Designing a minibinder for bacterial ribosomal protein uL6

The target is the bacterial large ribosomal subunit protein uL6.

Target sequence: MSRIGRIPVKLPEGVNVEITKGPLCSVVKVSGRLGTLSQQIPNVINVELVESDEGRKIVFSLNELTKRAKSFYGLYRSLVNNMVIGVSQGYFKELEIHGIGYRVEKKGDECVFSLGLSHKIVYVPPQGINVEVSDQVNIKVSGIDKQLVGEVASKIRSFKKPEPYKGKGIRYKGEIVRKKSTKTAK

Starting binder: GPVNFKFLGPAREDGKIYFLFIDENDRAYINVYADETTVLAKDVKTKEIKKYEYKDGKFYEVKQ

Backbone model:
């Protein structure tokens, strides 16, 4: 039996885990204050819930010592770790709109962007994603699914990517927008 | 007749991560649902979903 589960996933208080063993995979169901997520873990990777004096944790180990199993161990540990964080703390991305006259307004479930285009962009986030707007230029995309939060944030930024001269557009908070010299280059 | 499956690696489907597996004839599937005894296997080429039940260490297709 492999010991490659050396970096377990610690479970904070309020997070519950149910592991259902099946013939091809284990299904790890993680529930917390913000919701519930599930992940299949193929049986080449063993998944166990362990309780000790130091608290509860999820331990991963290899059921076979093949190169294939070793190459995927990190992925599945990371997926479960992200689920634990997601249901307990959540994930978010923050965006900023830059440019005179550029703004976003939330109208019910719709986010309506005015970005200097011939039309306004109407966006409805997918289920499980909350988009908060403040001061018409600050956007917070949040949810329990790390990948989906990132995808929604990336989609919103794509409506008007920052341009390299004045930095007008939608950028991530803290994003460095590289500026061109007086000679135009792209 | 019964079949055996072999894990090949992770597979992304509809924004979620599942896994890819093959049968003894090198037919590839994505496991889109599983519990203690049941597997729903989506054929990679045809996109058909087949149901298998696990019994006595082997998988048997359940015709729908």
């Amino acid at each position: 039996m492999s010991r490659i589960g050396r970096i377990p996933v610690k479970l904070p208080e309020g997070v519950n885990v149910e592991i259902t063993k099946g013939p091809l995979c284990s299904v790890v169901k993680v529930s917390g204050r913000l919701g519930t997520l599930s992940q299949q873990i193929p049986n080449v990777i063993n998944v166990e819930l362990v309780e000790s004096d130091e608290g509860r944790k999820i331990v991963f180990s290899l059921n076979e010592l093949t190169k294939r199993a070793k190459s995927f161990y990190g992925l599945y540990r990371s997926l479960v770790n992200n689920m634990v964080i997601g249901v307990s703390q959540g994930y978010f991305k923050e965006l900023e709109i830059h440019g005179i006259g550029y703004r976003v307004e939330k109208k019910g479930d719709e986010c309506v962007f005015s970005l200097g285009l011939s039309h306004k962009i109407v966006y409805v986030p997918p289920q499980g994603i909350n988009v908060e707007v403040s001061d018409q230029v600050n956007i917070k995309v949040s949810g329990i699914d790390k990948q989906l939060v990132g995808e929604v944030a990336s989609k919103i930024r794509s409506f008007k990517k920052p341009e390299p001269y004045k930095g007008k557009g939608i950028r991530y908070k803290g994003e460095i927008v590289r500026k061109k010299s007086t000679k135009t280059a792209k | 007749g019964p079949v055996n499956f072999k894990f090949l690696g992770p597979a992304r489907e509809d924004g979620k991560i599942y896994f890819l597996f093959i049968d003894e004839n090198d037919r590839a599937y994505i496991n889109v649902y599983a519990d203690e005894t049941t597997v729903l296997a989506k054929d990679v080429k045809t996109k058909e979903i087949k149901k298998y039940e696990y019994k006595d260490g082997k998988f048997y297709e359940v015709k729908q």

All structures and binding effects here are computed predictions, and none has been tested by experiment.

1. Does serine in place of the binder's Ala34 make a better binder than the starting design? Yes, it is predicted to. Ala34, in strand 3, only grazes target Cys25, Val27 and Gln40, and serine keeps just the light contact with Cys25 and Val27. These contacts do not explain the gain. This variant becomes the template, the best design so far, on which new mutations are made.

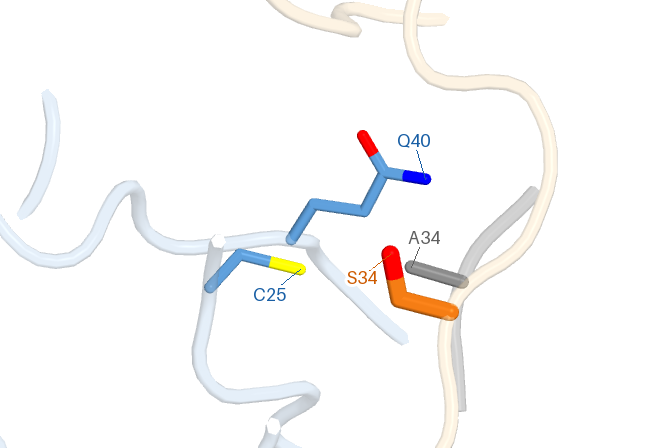
Serine in place of Ala34 near target Cys25 and Gln40, with the old side chain gray, the new one orange and target residues blue. Throughout, dashed lines are the polar contacts of just the one model drawn; some don't hold up in repeat predictions, and the text doesn't count them.

2. Is it worth putting histidine in place of Arg12 and leucine in place of Phe21? Probably not; binding is predicted to fall. In strand 1, Arg12 hydrogen-bonds to target Gln147, which the shorter histidine hardly reaches. In strand 2, leucine rests against target Leu24 as Phe21 does, while binder Tyr18 loses contact with target Gln40. Either mutation could be responsible, and neither is kept.

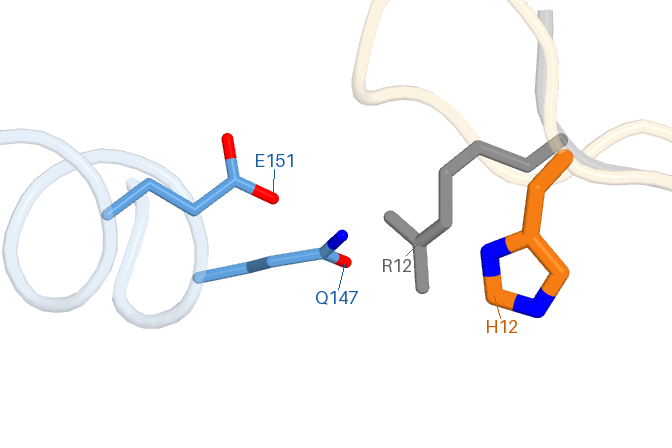
Histidine in place of Arg12, with target Gln147 and Glu151.

3. With histidine in place of Phe21 and leucine in place of Asn31, is the design a poorer binder than the template? Yes, it is predicted to be far poorer. Histidine still meets target Leu24, and Leu31, in strand 3, joins it there while keeping the backbone hydrogen bond to target Gln40. Binder Phe19 shifts from Leu24 toward target Ile41 and Tyr76. Polar histidine may suit the greasy Leu24 badly, though this pair cannot show that. The template stands.

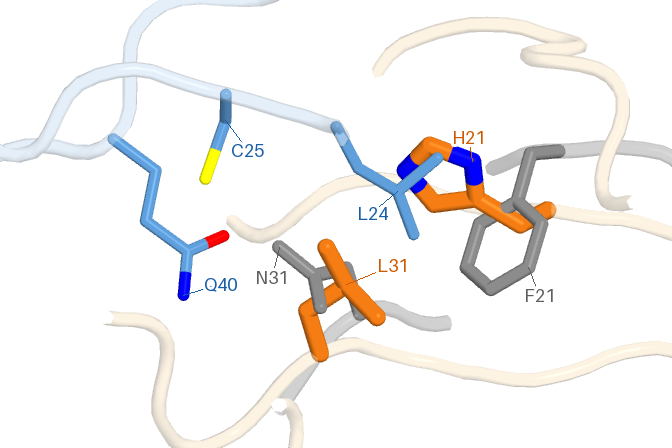
Leucine in place of Asn31 and histidine in place of Phe21, with target Leu24, Cys25 and Gln40.

4. What do asparagine in place of Phe7 and lysine in place of Arg12 do to the strength of the complex? They weaken it greatly in the model. Phe7, in strand 1, lies against target Pro42, Val44 and Phe72; asparagine offers only a backbone hydrogen bond to target Arg68. Lysine trades the Gln147 hydrogen bond for a salt bridge with target Glu151. Uncovering the nonpolar patch is a plausible cost. Both mutations are dropped.

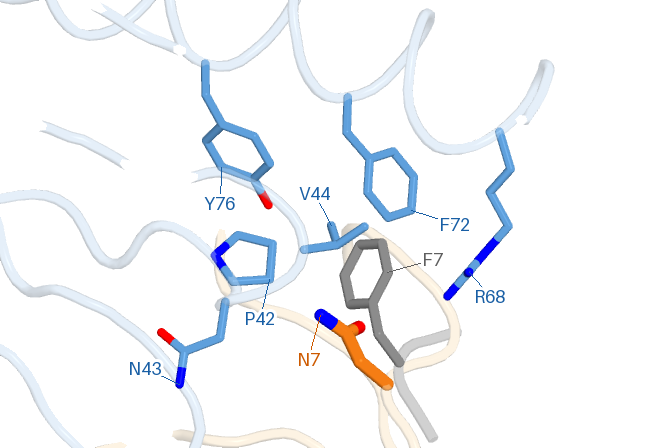
Asparagine in place of Phe7, with target Pro42, Val44, Arg68 and Phe72.

5. Should leucine in place of Ile17 and asparagine in place of Ser34 make the design bind worse than the template? Yes, it is expected to bind far worse. Ile17, in strand 2, makes a backbone hydrogen bond to target Gln39 and leans on target Leu79, while Ser34 skims target Cys25 and Val27. The variant cannot be placed reliably on the target, so its contacts offer no explanation. It is set aside.

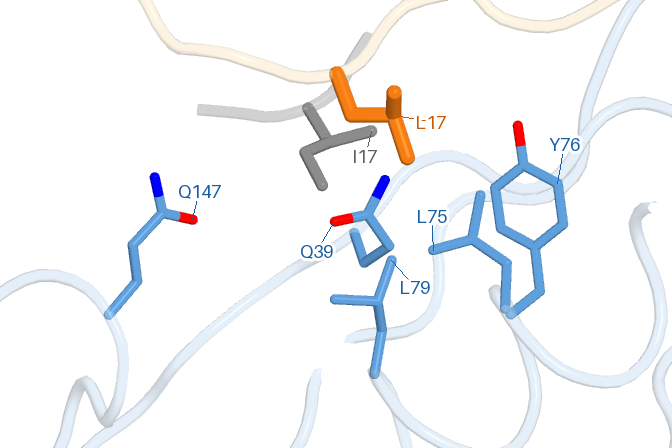
Leucine in place of Ile17, with target Gln39 and Leu79.

6. Is binding gained or reduced with tyrosine in place of Glu36 and serine in place of Tyr54? It is reduced, according to the prediction. Loop position 36 touches target Thr20 before and after, and position 54, in strand 5, still touches target Pro23. Serine offers proline less nonpolar surface than a ring does, which may matter, but the contacts do not settle the cause. Neither mutation stays.

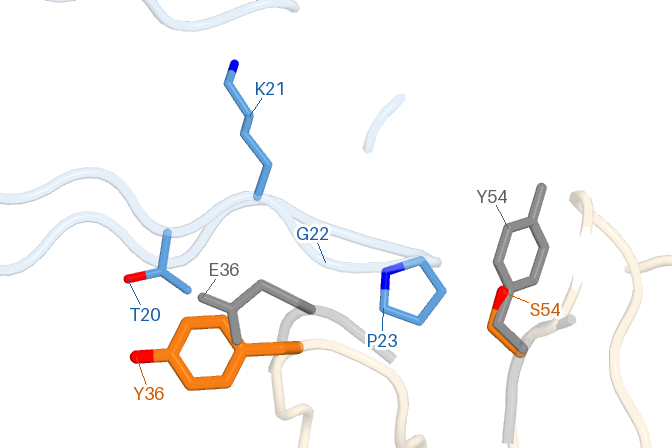
Tyrosine in place of Glu36 and serine in place of Tyr54, with target Thr20 and Pro23.

7. Do glutamate in place of Lys6 and phenylalanine in place of Pro10 make a better binder than the template? No, the predicted binding is much poorer. Both sit in strand 1. Position 6 has no lasting target contact either way, and phenylalanine meets target Phe72 and Leu75 just as proline does. Binder Tyr18 loses target Gln40. Removing proline's rigidity or reversing the charge could each be costly. The template is unchanged.

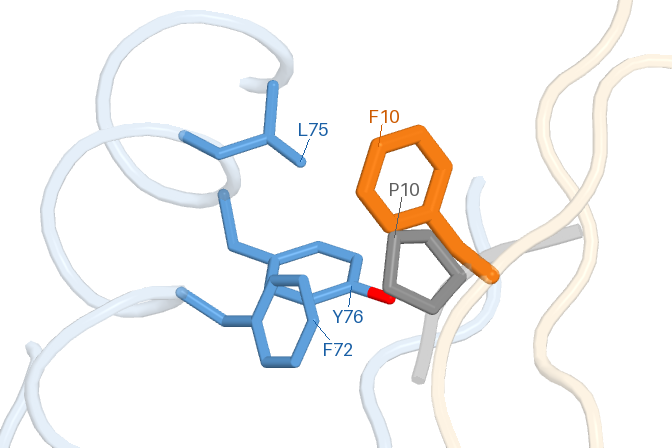
Phenylalanine in place of Pro10, with target Phe72 and Leu75.

8. Are threonine in place of Arg12 and serine in place of Tyr18 worth having? Not for binding; little change is expected. Threonine gives up the hydrogen bond to target Gln147. In strand 2, serine exchanges tyrosine's contact with target Gln40 for a backbone hydrogen bond to target Tyr76, and binder Phe19 and Asn31 also let go of Gln40. The Arg12 bond thus seems dispensable in this combination. The pair is not adopted.

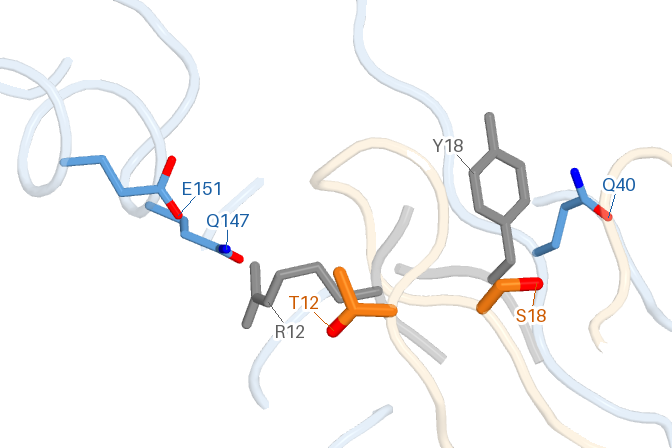
Serine in place of Tyr18 and threonine in place of Arg12, with target Gln40, Gln147 and Glu151.

9. Is the variant with isoleucine in place of both Phe7 and Tyr54 a poorer binder than the template? No, it is modeled as about equivalent. Ile7 keeps target Pro42 and Val44, loses Phe72 and adds a backbone hydrogen bond to Arg68. Ile54 still covers target Pro23, now joined by binder Val39. Branched nonpolar side chains appear able to stand in for the rings here. With no gain, the template stays.

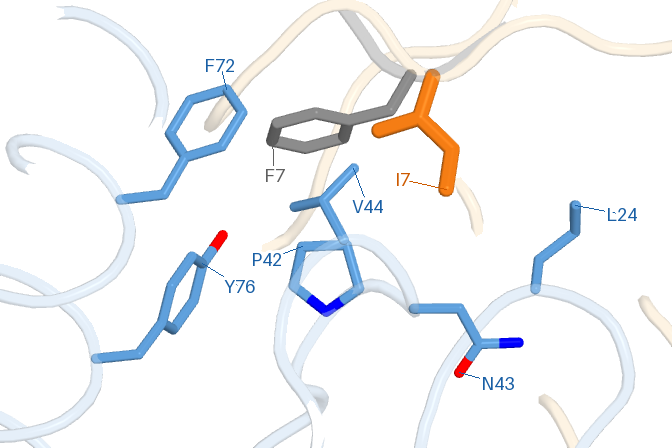
Isoleucine in place of Phe7, with target Pro42, Val44 and Phe72.

10. What does histidine in place of Phe7 do to the strength of the complex? It is predicted to weaken it. Histidine retains target Pro42 and Phe72 and gains the backbone hydrogen bond to Arg68, but loses Val44. As this is the only mutation, it suggests that a smaller, more polar ring suits this hydrophobic patch less well. Phe7 is retained.

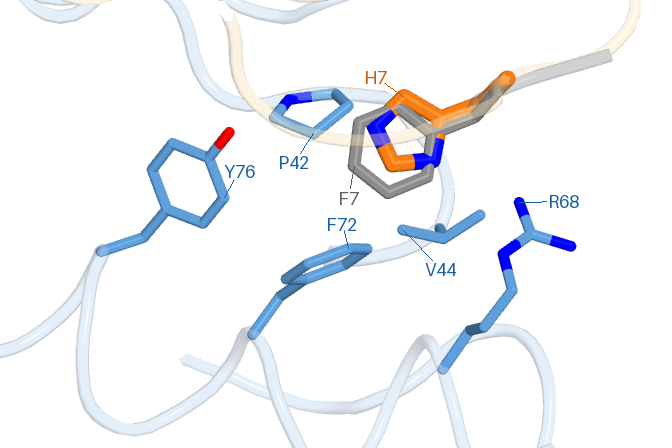
Histidine in place of Phe7, with target Pro42, Val44, Arg68 and Phe72.

11. Should lysine in place of Phe19 make the design bind worse than the template? Yes, far worse by prediction. Phe19, in strand 2, nestles among target Leu24, Cys25, Gln40 and Pro42. With lysine, no dependable bound arrangement emerges. A likely reason is the cost of burying a charge in these largely nonpolar surroundings. The mutation is discarded.

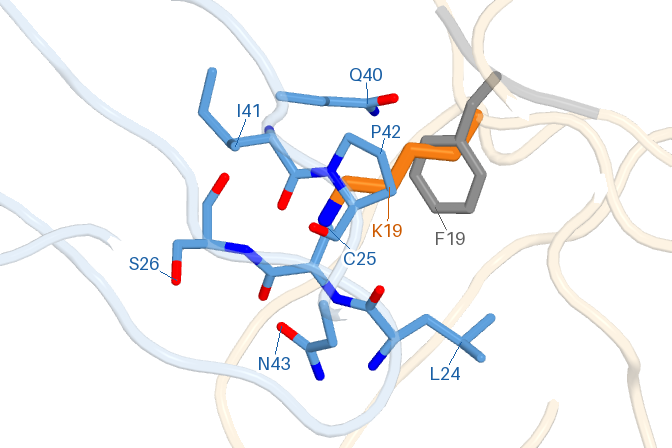
Lysine in place of Phe19, laid onto the earlier design's pose, with target Leu24, Cys25, Gln40 and Pro42.

12. Is binding gained or reduced with glutamate in place of Ile17 and leucine in place of Phe19? It is gained in the model. Glutamate loses isoleucine's backbone bond to target Gln39 and its contact with Leu79, only brushing Gln39 and Gln147. Leucine keeps target Cys25, Gln40 and Pro42, swaps Leu24 for Tyr76 and adds a backbone hydrogen bond to Gln40. Its smaller size may let the strand settle closer, though neither mutation is tested alone. Both enter the template.

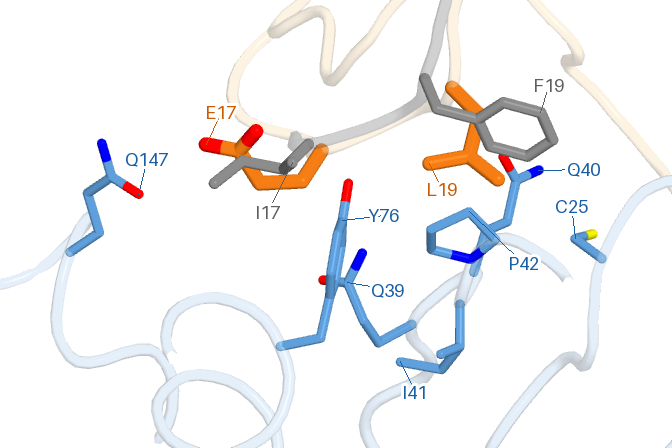
Leucine in place of Phe19 and glutamate in place of Ile17, with target Cys25, Gln39, Gln40, Pro42, Tyr76 and Gln147.

13. Do leucine in place of Tyr18 and methionine in place of Ala41 make a better binder than the template? Yes, stronger binding is predicted. Position 18 only skims target Gln40 with either residue. In strand 4, methionine reaches target Leu24, where alanine makes no stable contact. Binder Glu17 now forms the backbone bond to target Gln39 and meets Leu79, and binder Asn31 adds a hydrogen bond to Gln40. Better nonpolar cover and closer strand pairing may both contribute. Both mutations are carried forward.

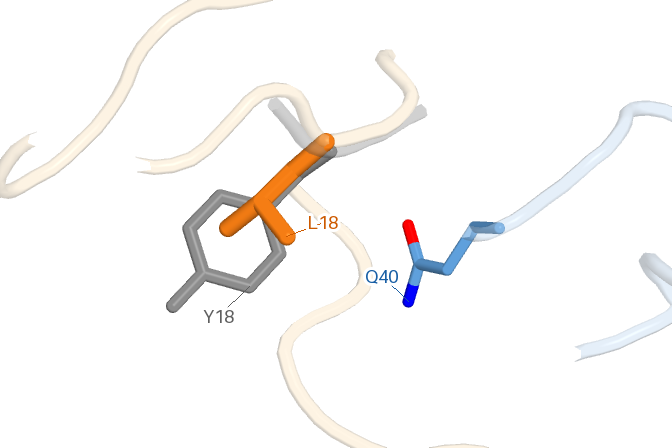
Leucine in place of Tyr18, with target Gln40.

14. Is it worth putting threonine in place of Glu17 and leucine in place of Asn31? Not for binding, which is expected to stay about level. Threonine preserves the contacts with target Gln39 and Leu79 and adds a hydrogen bond to Gln147. Leu31 keeps the backbone bond to target Gln40 but replaces asparagine's additional hydrogen bond with packing against Cys25 and Gln40. Gains and losses may cancel. The template is kept.

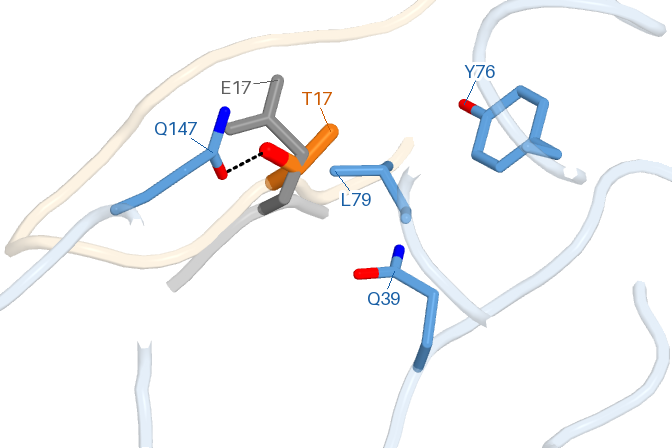
Threonine in place of Glu17, with target Gln39, Leu79 and Gln147.

15. With isoleucine in place of Phe7 and serine in place of Leu18, is the design a poorer binder than the template? Yes, it is computed to be much poorer. Ile7 holds target Pro42 and the Arg68 backbone bond but loses Phe72. Serine, like leucine, makes only glancing contact, and binder Leu19 loses target Tyr76. Each new residue appears in a neutral pair in round 8 or 9, so their combination or the changed template may be responsible. Neither is kept.

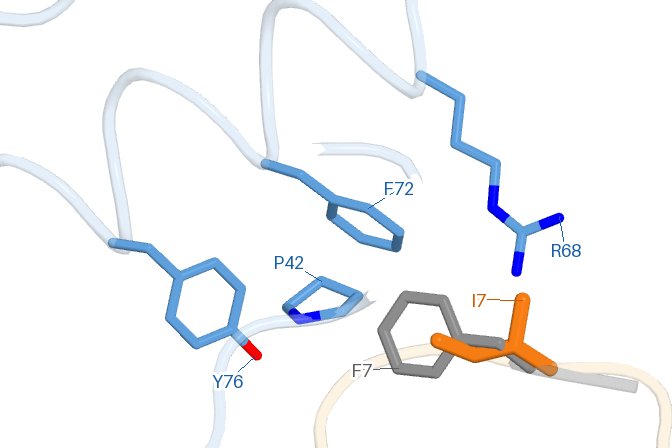
Isoleucine in place of Phe7, with target Pro42, Arg68 and Phe72.

16. What does leucine in place of Asn31, on its own, do to the strength of the complex? Nothing notable is predicted. The backbone bond to target Gln40 survives, and packing against Cys25 and Gln40 again replaces the additional hydrogen bond. Binder Leu19 loses target Cys25 and binder Val39 loses target Leu24, so contacts seem merely redistributed. This hints that His21 is the trouble in round 3, although that template differs. Asn31 stays.

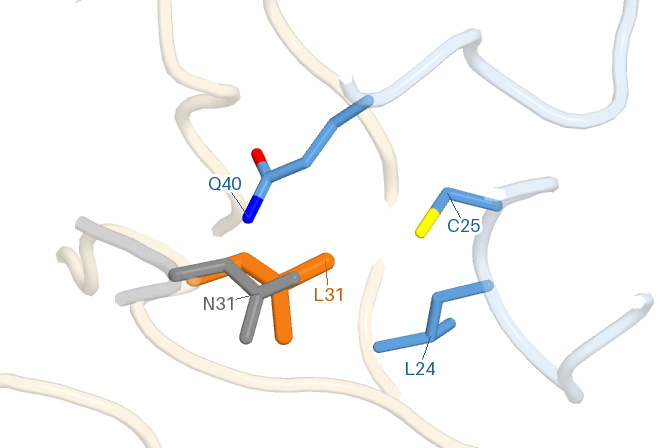
Leucine in place of Asn31, with target Leu24, Cys25 and Gln40.

17. Should tyrosine in place of Leu19 make the design bind worse than the template? Yes, it is expected to bind far worse. Tyrosine touches the same target residues, Cys25, Gln40, Pro42 and Tyr76, and hydrogen-bonds to Gln39, Tyr76 and the Gln40 backbone. However, binder Pro10 loses target Leu75 and binder Arg12 loses target Gln147. Since phenylalanine is accommodated in earlier designs, the added hydroxyl may be what shifts the binder. Leu19 remains.

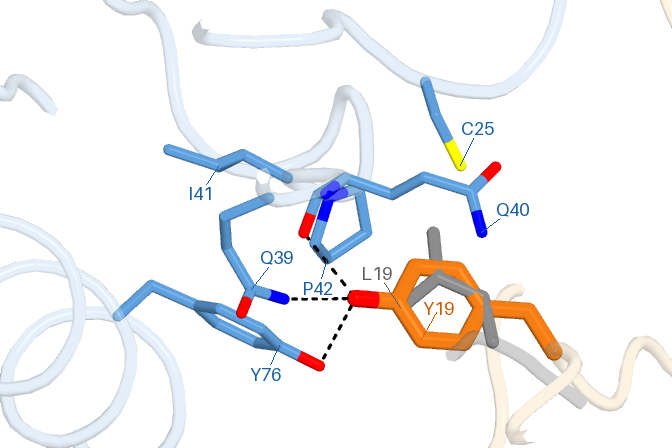
Tyrosine in place of Leu19, with target Cys25, Gln39, Gln40, Pro42 and Tyr76.

The best design overall comes from round 13 and carries Glu17, Leu18, Leu19, Ser34 and Met41. It is predicted to bind far better than the starting design, with a confidently modeled interface.

Final binder: GPVNFKFLGPAREDGKELLLFIDENDRAYINVYSDETTVLMKDVKTKEIKKYEYKDGKFYEVKQ

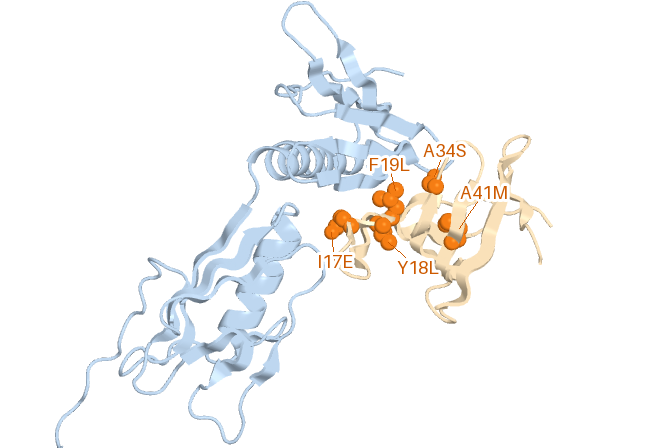
The whole final complex, with the target pale blue, the binder pale orange and side chains that differ from the start shown as orange spheres.

The predictions favor a binder that makes backbone hydrogen bonds to target Gln39 and Gln40, through positions 17, 19 and 31, and covers the nearby nonpolar surfaces. Position 19 is especially sensitive and suits a hydrocarbon side chain, with leucine in the best design. Phenylalanine is the safest choice at position 7, against target Pro42 and Phe72, with Pro10 alongside on target Phe72 and Leu75. Around target Pro23 and Leu24, the favored design uses large hydrophobic residues, including Phe5, Phe21, Met41, Tyr54 and Phe59. Serine is preferred to alanine at position 34, for reasons that remain unclear.

Positions 17 and 31 allow some variety while their backbone bonds persist, and Arg12's polar contacts with target Gln147 and Glu151 may be optional. The predictions argue against lysine or tyrosine at position 19, against polar residues at position 7, and against assuming that extra hydrogen bonds will make up for disturbed packing.